The surface covered by the binder was a patch of helix, strand and loop on a glyoxalase-like domain-containing protein from the Terrabacteria group. It offered tryptophans, prolines and a tyrosine, interspersed with polar and charged side chains. All structures and outcomes here were computed rather than measured, and real binding may differ.

Target sequence: MQIVLDAQDTQRLATFWAAALADRGYRLPTPPDGAPDWPTWLRAQGVPEEQWGAGFALDNDDPAQPRLYLQRVPEGKTTKNRVHLDLLAGGGAGVPLPEQEQRVDAAVERLVAAGAVLVERRTELGVHWAVLLDPEGNEFCA

Starting nanobody (VHH): EVQLVESGGGVVQPGGSLRLSCVASRIDVSRSLMAWYRQTPGNQRDWLATIMFGFVFLYADSVKGRFTVSRDNAKNTVYLQMNSLRPEDTALYYCRDDTGSYWGQGTLVTVSS

Modelled complex:
Amino acid sequence: MQIVLDAQDTQRLATFWAAALADRGYRLPTPPDGAPDWPTWLRAQGVPEEQWGAGFALDNDDPAQPRLYLQRVPEGKTTKNRVHLDLLAGGGAGVPLPEQEQRVDAAVERLVAAGAVLVERRTELGVHWAVLLDPEGNEFCA
Amino acid sequence: EVQLVESGGGVVQPGGSLRLSCVASRIDVSRSLMAWYRQTPGNQRDWLATIMFGFVFLYADSVKGRFTVSRDNAKNTVYLQMNSLRPEDTALYYCRDDTGSYWGQGTLVTVSS
């Protein structure tokens, strides 16, 4: 199974999600031929600039992890996402609630520094989590 | 060792079509940057089209609308469908895995009246 995210800016969103999912082994793919970054390699190949953002994948060496793709679309987000990712930063109900809160706070700080927007924090049935937006306004939980 | 084998080249009249194939071994085309290039004598190889990770399709302006890249992941094969061929499309056509810098040996396409 693969997960595809629609994006207006695939490289920006891939950069965010690589940072957000780094602890699960996701990372930006390495450009070929020893290029320092993807724009340098794409320019050297002669790829027209309007195509540089057509799509982007995150690498993960663990075959049990779903592949994550970013696909360029012209449309911006207008309504609530019907599917969202949950990073499970608090560790679930088996973790004492004060420790869940500390883990979620640390994750929120890191995610906001990477470009997320905090919407709210919630606690239900002994589980604590945060609701955030990615840089393109897509809801996710941590 | 990675191995790329191109086929499907031949002689065709202007306006005709050909489909080139590139069978890969020891790499997974769905996880690779697979590309097509062509070369005329005395010139550098020109990039034509890329399939990034089996999903993203990129084209040089010179072939956009006439050439289509595709893949068959079950056969670990990439294709170049060439339509509306012109005499200037005459070249040796190469498949490349850009990720690992591996080249095929090429297949010759000749477009002549």

Residues are numbered sequentially along each chain, not by an antibody scheme. Initially, the binder's CDR1 touched target P32, W38 and R67, its CDR2 spread across target W38, Q51 and Y69, and its CDR3 met target D33 and W41. Its framework covered target Q45 to P48. Each round mutated the best design so far, called the parent.

## Round 1: positions 31 and 58

The first mutations, R31->P + L58->M, tended to leave predicted binding alone, and the parent was kept. Binder R31 had rested against the similarly charged target R67, which proline only grazed. Methionine preserved the packing on target Q51, and binder L33 gained contact with target W41.

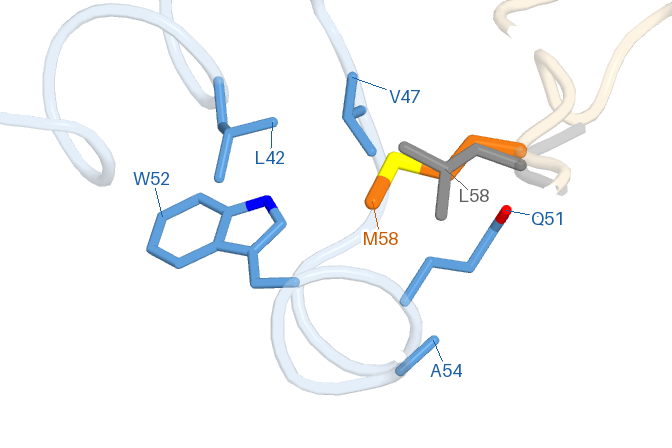
L58->M beside target V47 and Q51, with the old side chain gray, the new one orange and target residues blue. These views use one predicted model apiece and draw its polar contacts as dashes; a bond that most other predictions lack is treated as absent in the text.

## Round 2: positions 31 and 96

R31->S + R96->Y probably left the binder holding the target far less tightly, according to the prediction. No reliable pose emerged. The mutations removed the like-charge pairing with target R67 and CDR3's salt bridge to target D33, but their effects could not be separated.

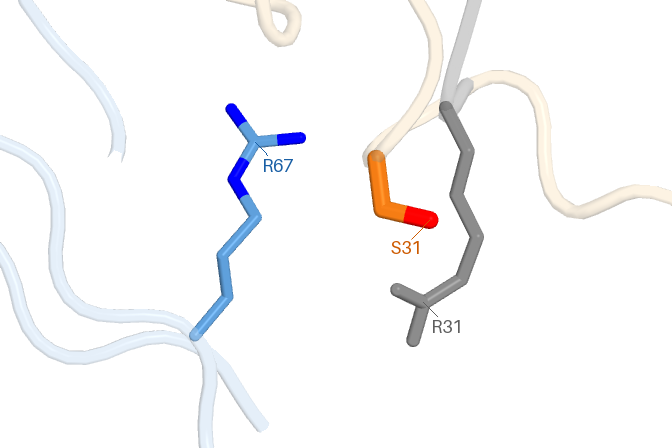
R31->S beside target R67.

## Round 3: positions 30 and 58

Relative to the parent, S30->K + L58->H made a much poorer predicted binder, whose placement was uncertain. Binder S30 had skimmed target R67 and Y69, while binder L58 had packed against target Q51. Lysine may have been repelled by the arginine, or histidine may have fitted poorly.

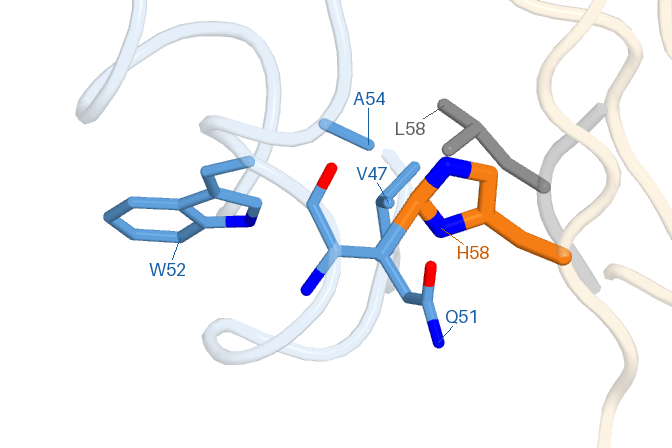
L58->H near target V47, Q51 and W52.

## Round 4: positions 55 and 56

Given F55->D + V56->T, the model expected diminished binding. In CDR2, F55 had covered target V4, Y69 and Q71, whereas aspartate found no stable partner. Threonine kept valine's contact with target A54, lost target G55 and hydrogen-bonded to target Y69. The lost hydrophobic packing plausibly outweighed that bond.

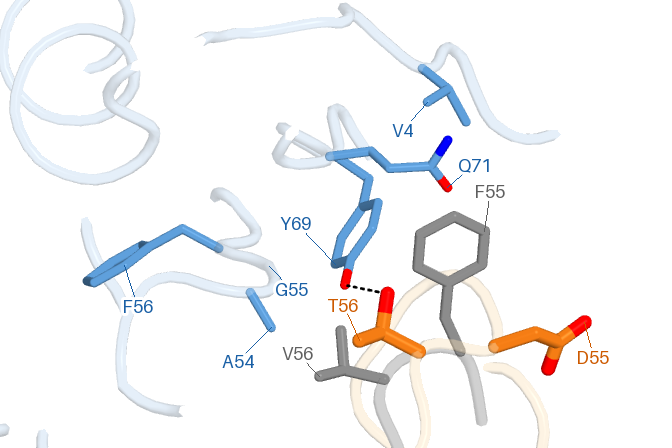
F55->D + V56->T among target V4, A54, Y69 and Q71.

## Round 5: positions 57 and 59

Next came F57->R + Y59->R, which worsened predicted binding greatly. Binder F57 had only brushed target Q51, to which binder Y59 made a backbone hydrogen bond. The variant could not be placed reliably, and these contacts did not explain so large a loss.

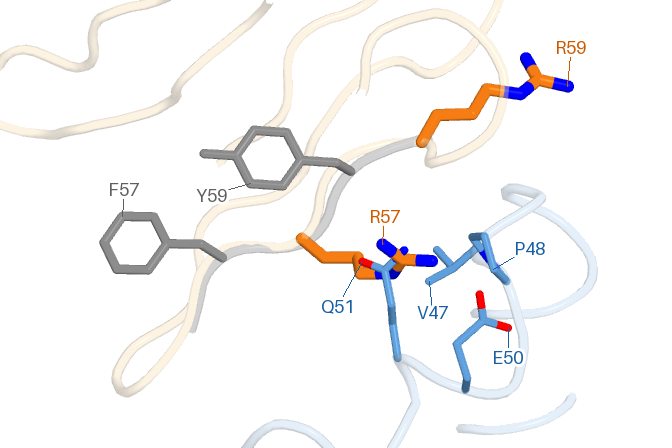
F57->R + Y59->R laid onto the parent's pose, near target E50 and Q51.

## Round 6: positions 33 and 101

In the model, L33->Y + S101->N probably left the binder less tightly bound, with no dependable pose. Binder L33 had nestled against target P32 and W38, and binder S101 had hydrogen-bonded to target D33. Tyrosine may have been too bulky, although asparagine could also have contributed.

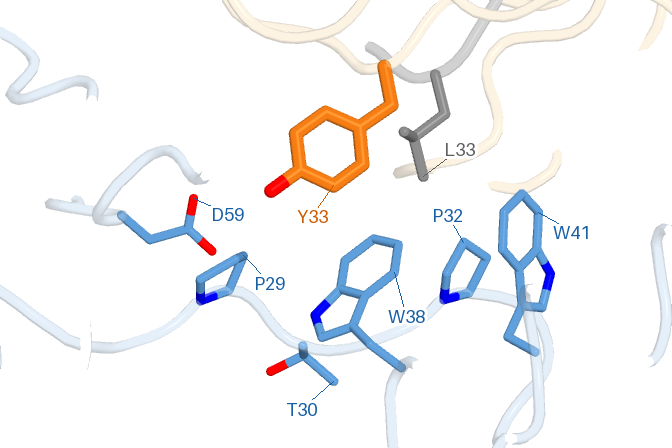
L33->Y beside target P32, W38 and W41.

## Round 7: positions 33 and 52

Compared with the parent, L33->W + M52->F gave a far poorer binder in the prediction. Both original residues had leaned on target W38. Two aromatic replacements may have overcrowded that tryptophan, though the modelled complex was too uncertain to show it.

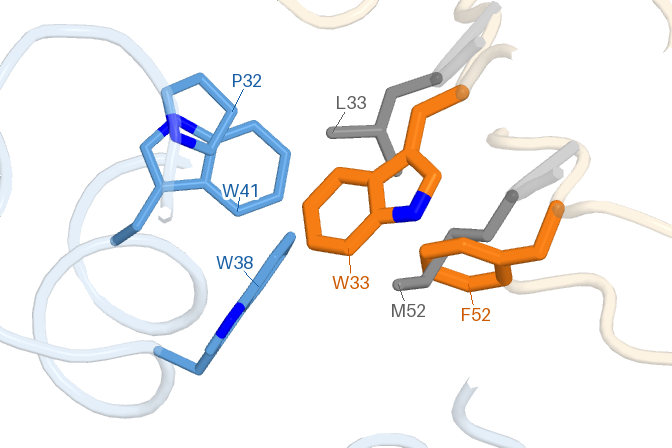
L33->W + M52->F laid onto the parent's pose, near target P32, W38 and W41.

## Round 8: positions 30 and 33

Given S30->D + L33->I, the model expected improved binding, and this variant became the parent. Where serine had scarcely reached target R67, D30 formed a salt bridge and a backbone hydrogen bond. Isoleucine retained target P32 and W38 and added W41. Binder F53 also gained a backbone hydrogen bond to target R67, and binder D98 a hydrogen bond to target Q45. Complementary charge and rebranching without added bulk may both have helped.

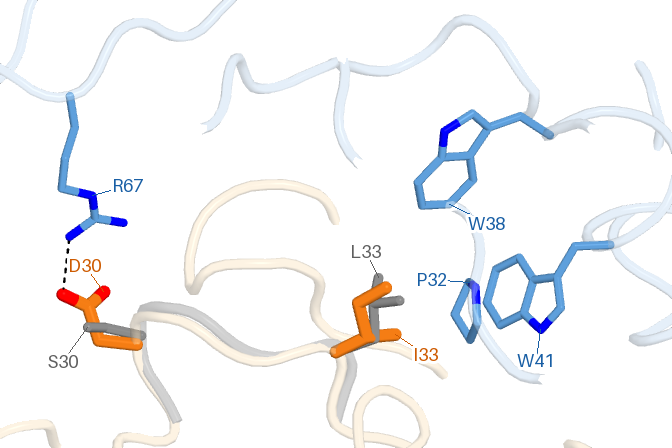
S30->D + L33->I with target P32, W38, W41 and R67.

## Round 9: positions 55 and 98

The pair F55->Y + D98->Q tended to worsen computed binding. Tyrosine kept the contact with target Y69 and added target R67, while glutamine reproduced aspartate's packing on target W41 and hydrogen bond to target Q45. The contacts left the decline unexplained.

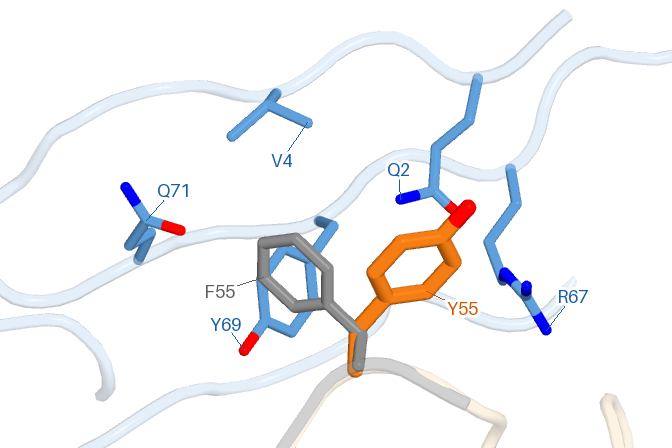
F55->Y near target R67 and Y69.

## Round 10: positions 53 and 59

F53->L + Y59->L probably loosened binding greatly, judging by the prediction, which settled on no trustworthy pose. Binder F53 had lain against target A57 with a backbone hydrogen bond to target R67, and binder Y59 had made one to target Q51. Leucine can form such bonds too, so losing one or both rings may have mattered.

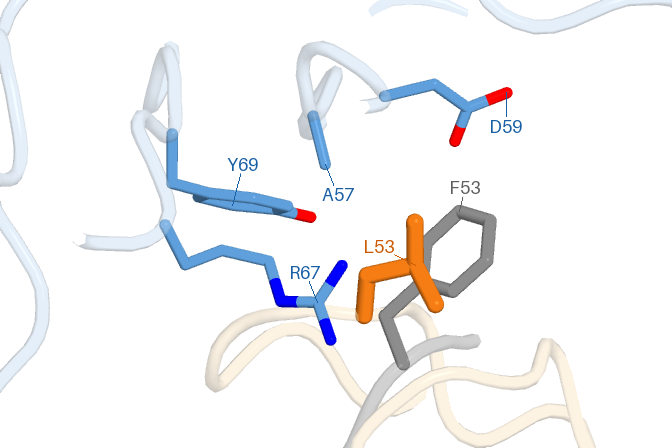
F53->L near target A57, R67 and Y69.

## Round 11: positions 55 and 57

Relative to the parent, F55->I + F57->R made a better predicted binder, and both mutations were carried forward. Position 55 shifted its packing from target Y69 to Q71, while position 57 still only grazed target Q51. Binder F53 lost its backbone bond to target R67 but gained target W38 and F56, suggesting better seating of CDR2. The tolerance of R57 here also cast suspicion on Y59->R in round 5.

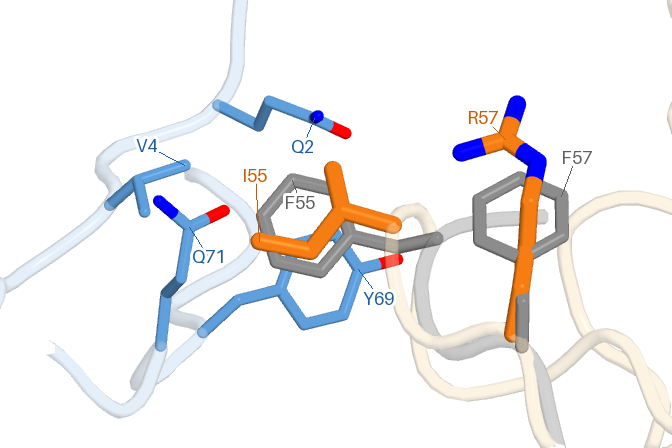
F55->I + F57->R with target V4, Y69 and Q71.

## Round 12: positions 58 and 59

Given L58->A + Y59->L, the model expected sharply diminished binding and offered no reliable placement. Alanine was probably too short to replace leucine against target V47 and Q51. Binder Y59, backbone-bonded to target Q51, was equally suspect, since every replacement for it had accompanied a large loss.

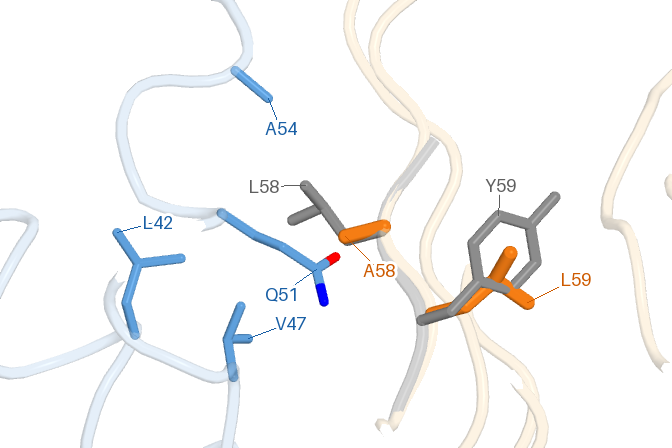
L58->A + Y59->L laid onto the parent's pose, near target V47 and Q51.

## Round 13: positions 54 and 56

The combination G54->Y + V56->T tended to improve predicted binding and became the parent. Glycine had hardly touched target Y69, whereas tyrosine packed against target A57 and R67 and hydrogen-bonded to the backbone of target L58. Threonine exchanged valine's contacts with target A54 and G55 for packing and a hydrogen bond on target Y69.

Binder M52 gained target W38 and W41, binder R31 no longer sat close to target R67, and binder R96 lost its salt bridge to target D33. Filling the space beside the target's strands plausibly helped, although neither mutation was tested alone.

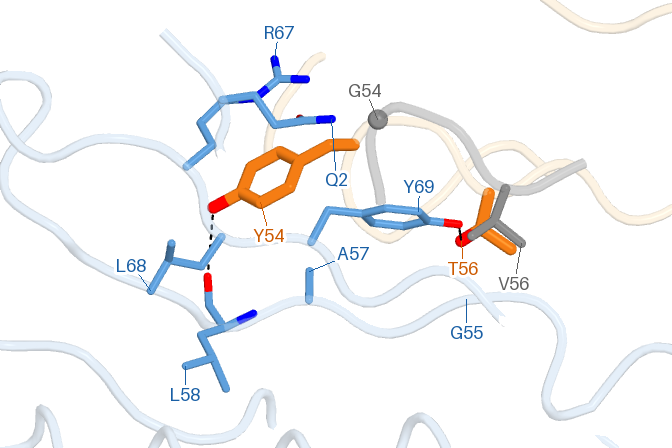
G54->Y + V56->T against target A57, L58, R67 and Y69.

## Round 14: positions 33 and 56

As modelled, I33->M + T56->D probably left the binder far less tightly attached, without a credible pose. Binder I33 had fitted against target P32, W38 and W41, and binder T56 had bonded to target Y69. Flexible methionine may have packed less well, or aspartate may have been costly to bury.

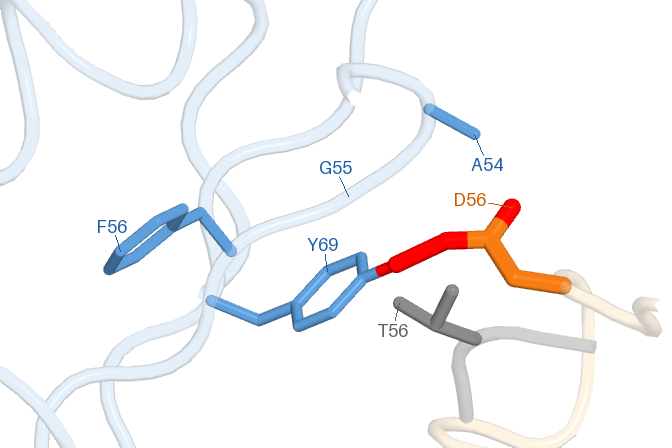
T56->D near target G55, F56 and Y69.

## Round 15: positions 53 and 58

Against the parent, F53->Y + L58->R was predicted to be a much poorer binder, and its position was unresolved. Binder F53 had been surrounded by target P29, W38, F56, A57 and Y69, perhaps leaving no room for a hydroxyl. Arginine also introduced charge where leucine had met target V47 and Q51.

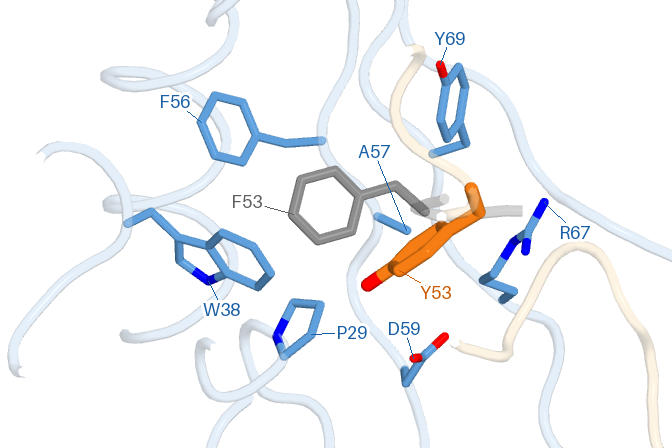
F53->Y among target P29, W38, F56, A57 and Y69.

## Round 16: positions 54 and 55

Given Y54->K + I55->A, the model expected essentially unaltered binding, so the parent stayed. Lysine traded tyrosine's contacts for target Q2, V4 and Y69, while alanine barely reached target Y69, where I55 had rested in this parent. Binder I33 and M52 lost target W41. At target R67, binder D30 regained a backbone hydrogen bond and binder R31 packed close again despite its like charge. These changes may have offset one another.

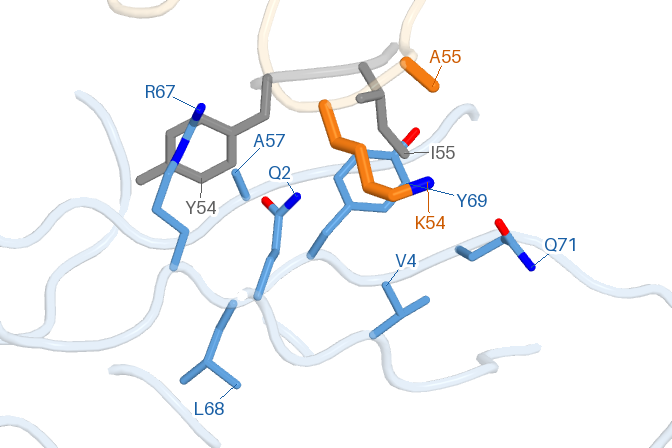
Y54->K + I55->A near target Q2, V4, R67 and Y69.

## The resulting design

The best design came from round 13 and carried S30->D + L33->I + G54->Y + F55->I + V56->T + F57->R. It was predicted to bind far better than the starting nanobody, with a confidently modelled interface.

Final sequence: EVQLVESGGGVVQPGGSLRLSCVASRIDVDRSIMAWYRQTPGNQRDWLATIMFYITRLYADSVKGRFTVSRDNAKNTVYLQMNSLRPEDTALYYCRDDTGSYWGQGTLVTVSS

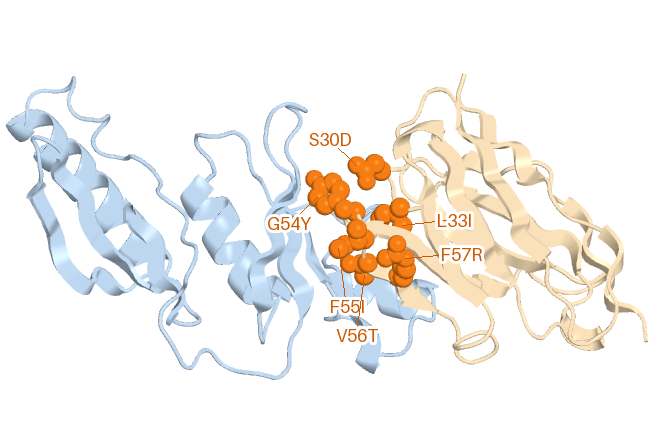
The whole final complex, with the target pale blue, the binder pale orange and side chains that differ from the start as orange spheres.

## What the target favored

In CDR1, the predictions favored an acid at binder position 30, facing target R67, and a compact branched side chain at 33, against target P32, W38 and W41. In CDR2, they favored methionine at 52 on those tryptophans, phenylalanine at 53 in its hydrophobic cluster, and tyrosine at 54 with threonine at 56 for hydrogen bonds to the target's strands. Isoleucine suited 55, although alanine was tolerated alongside lysine at 54. Near target Q51, they favored leucine or methionine at 58 and tyrosine at 59. Binder Y37 and W47 held target Q45 to P48 but were never varied.

The changes to avoid were aromatic bulk at 33, positive charge at 30, acids at 55 or 56, small or polar residues at 58, and replacement of binder F53 or Y59. Because mutations always came in pairs, each of these predicted preferences remained an inference.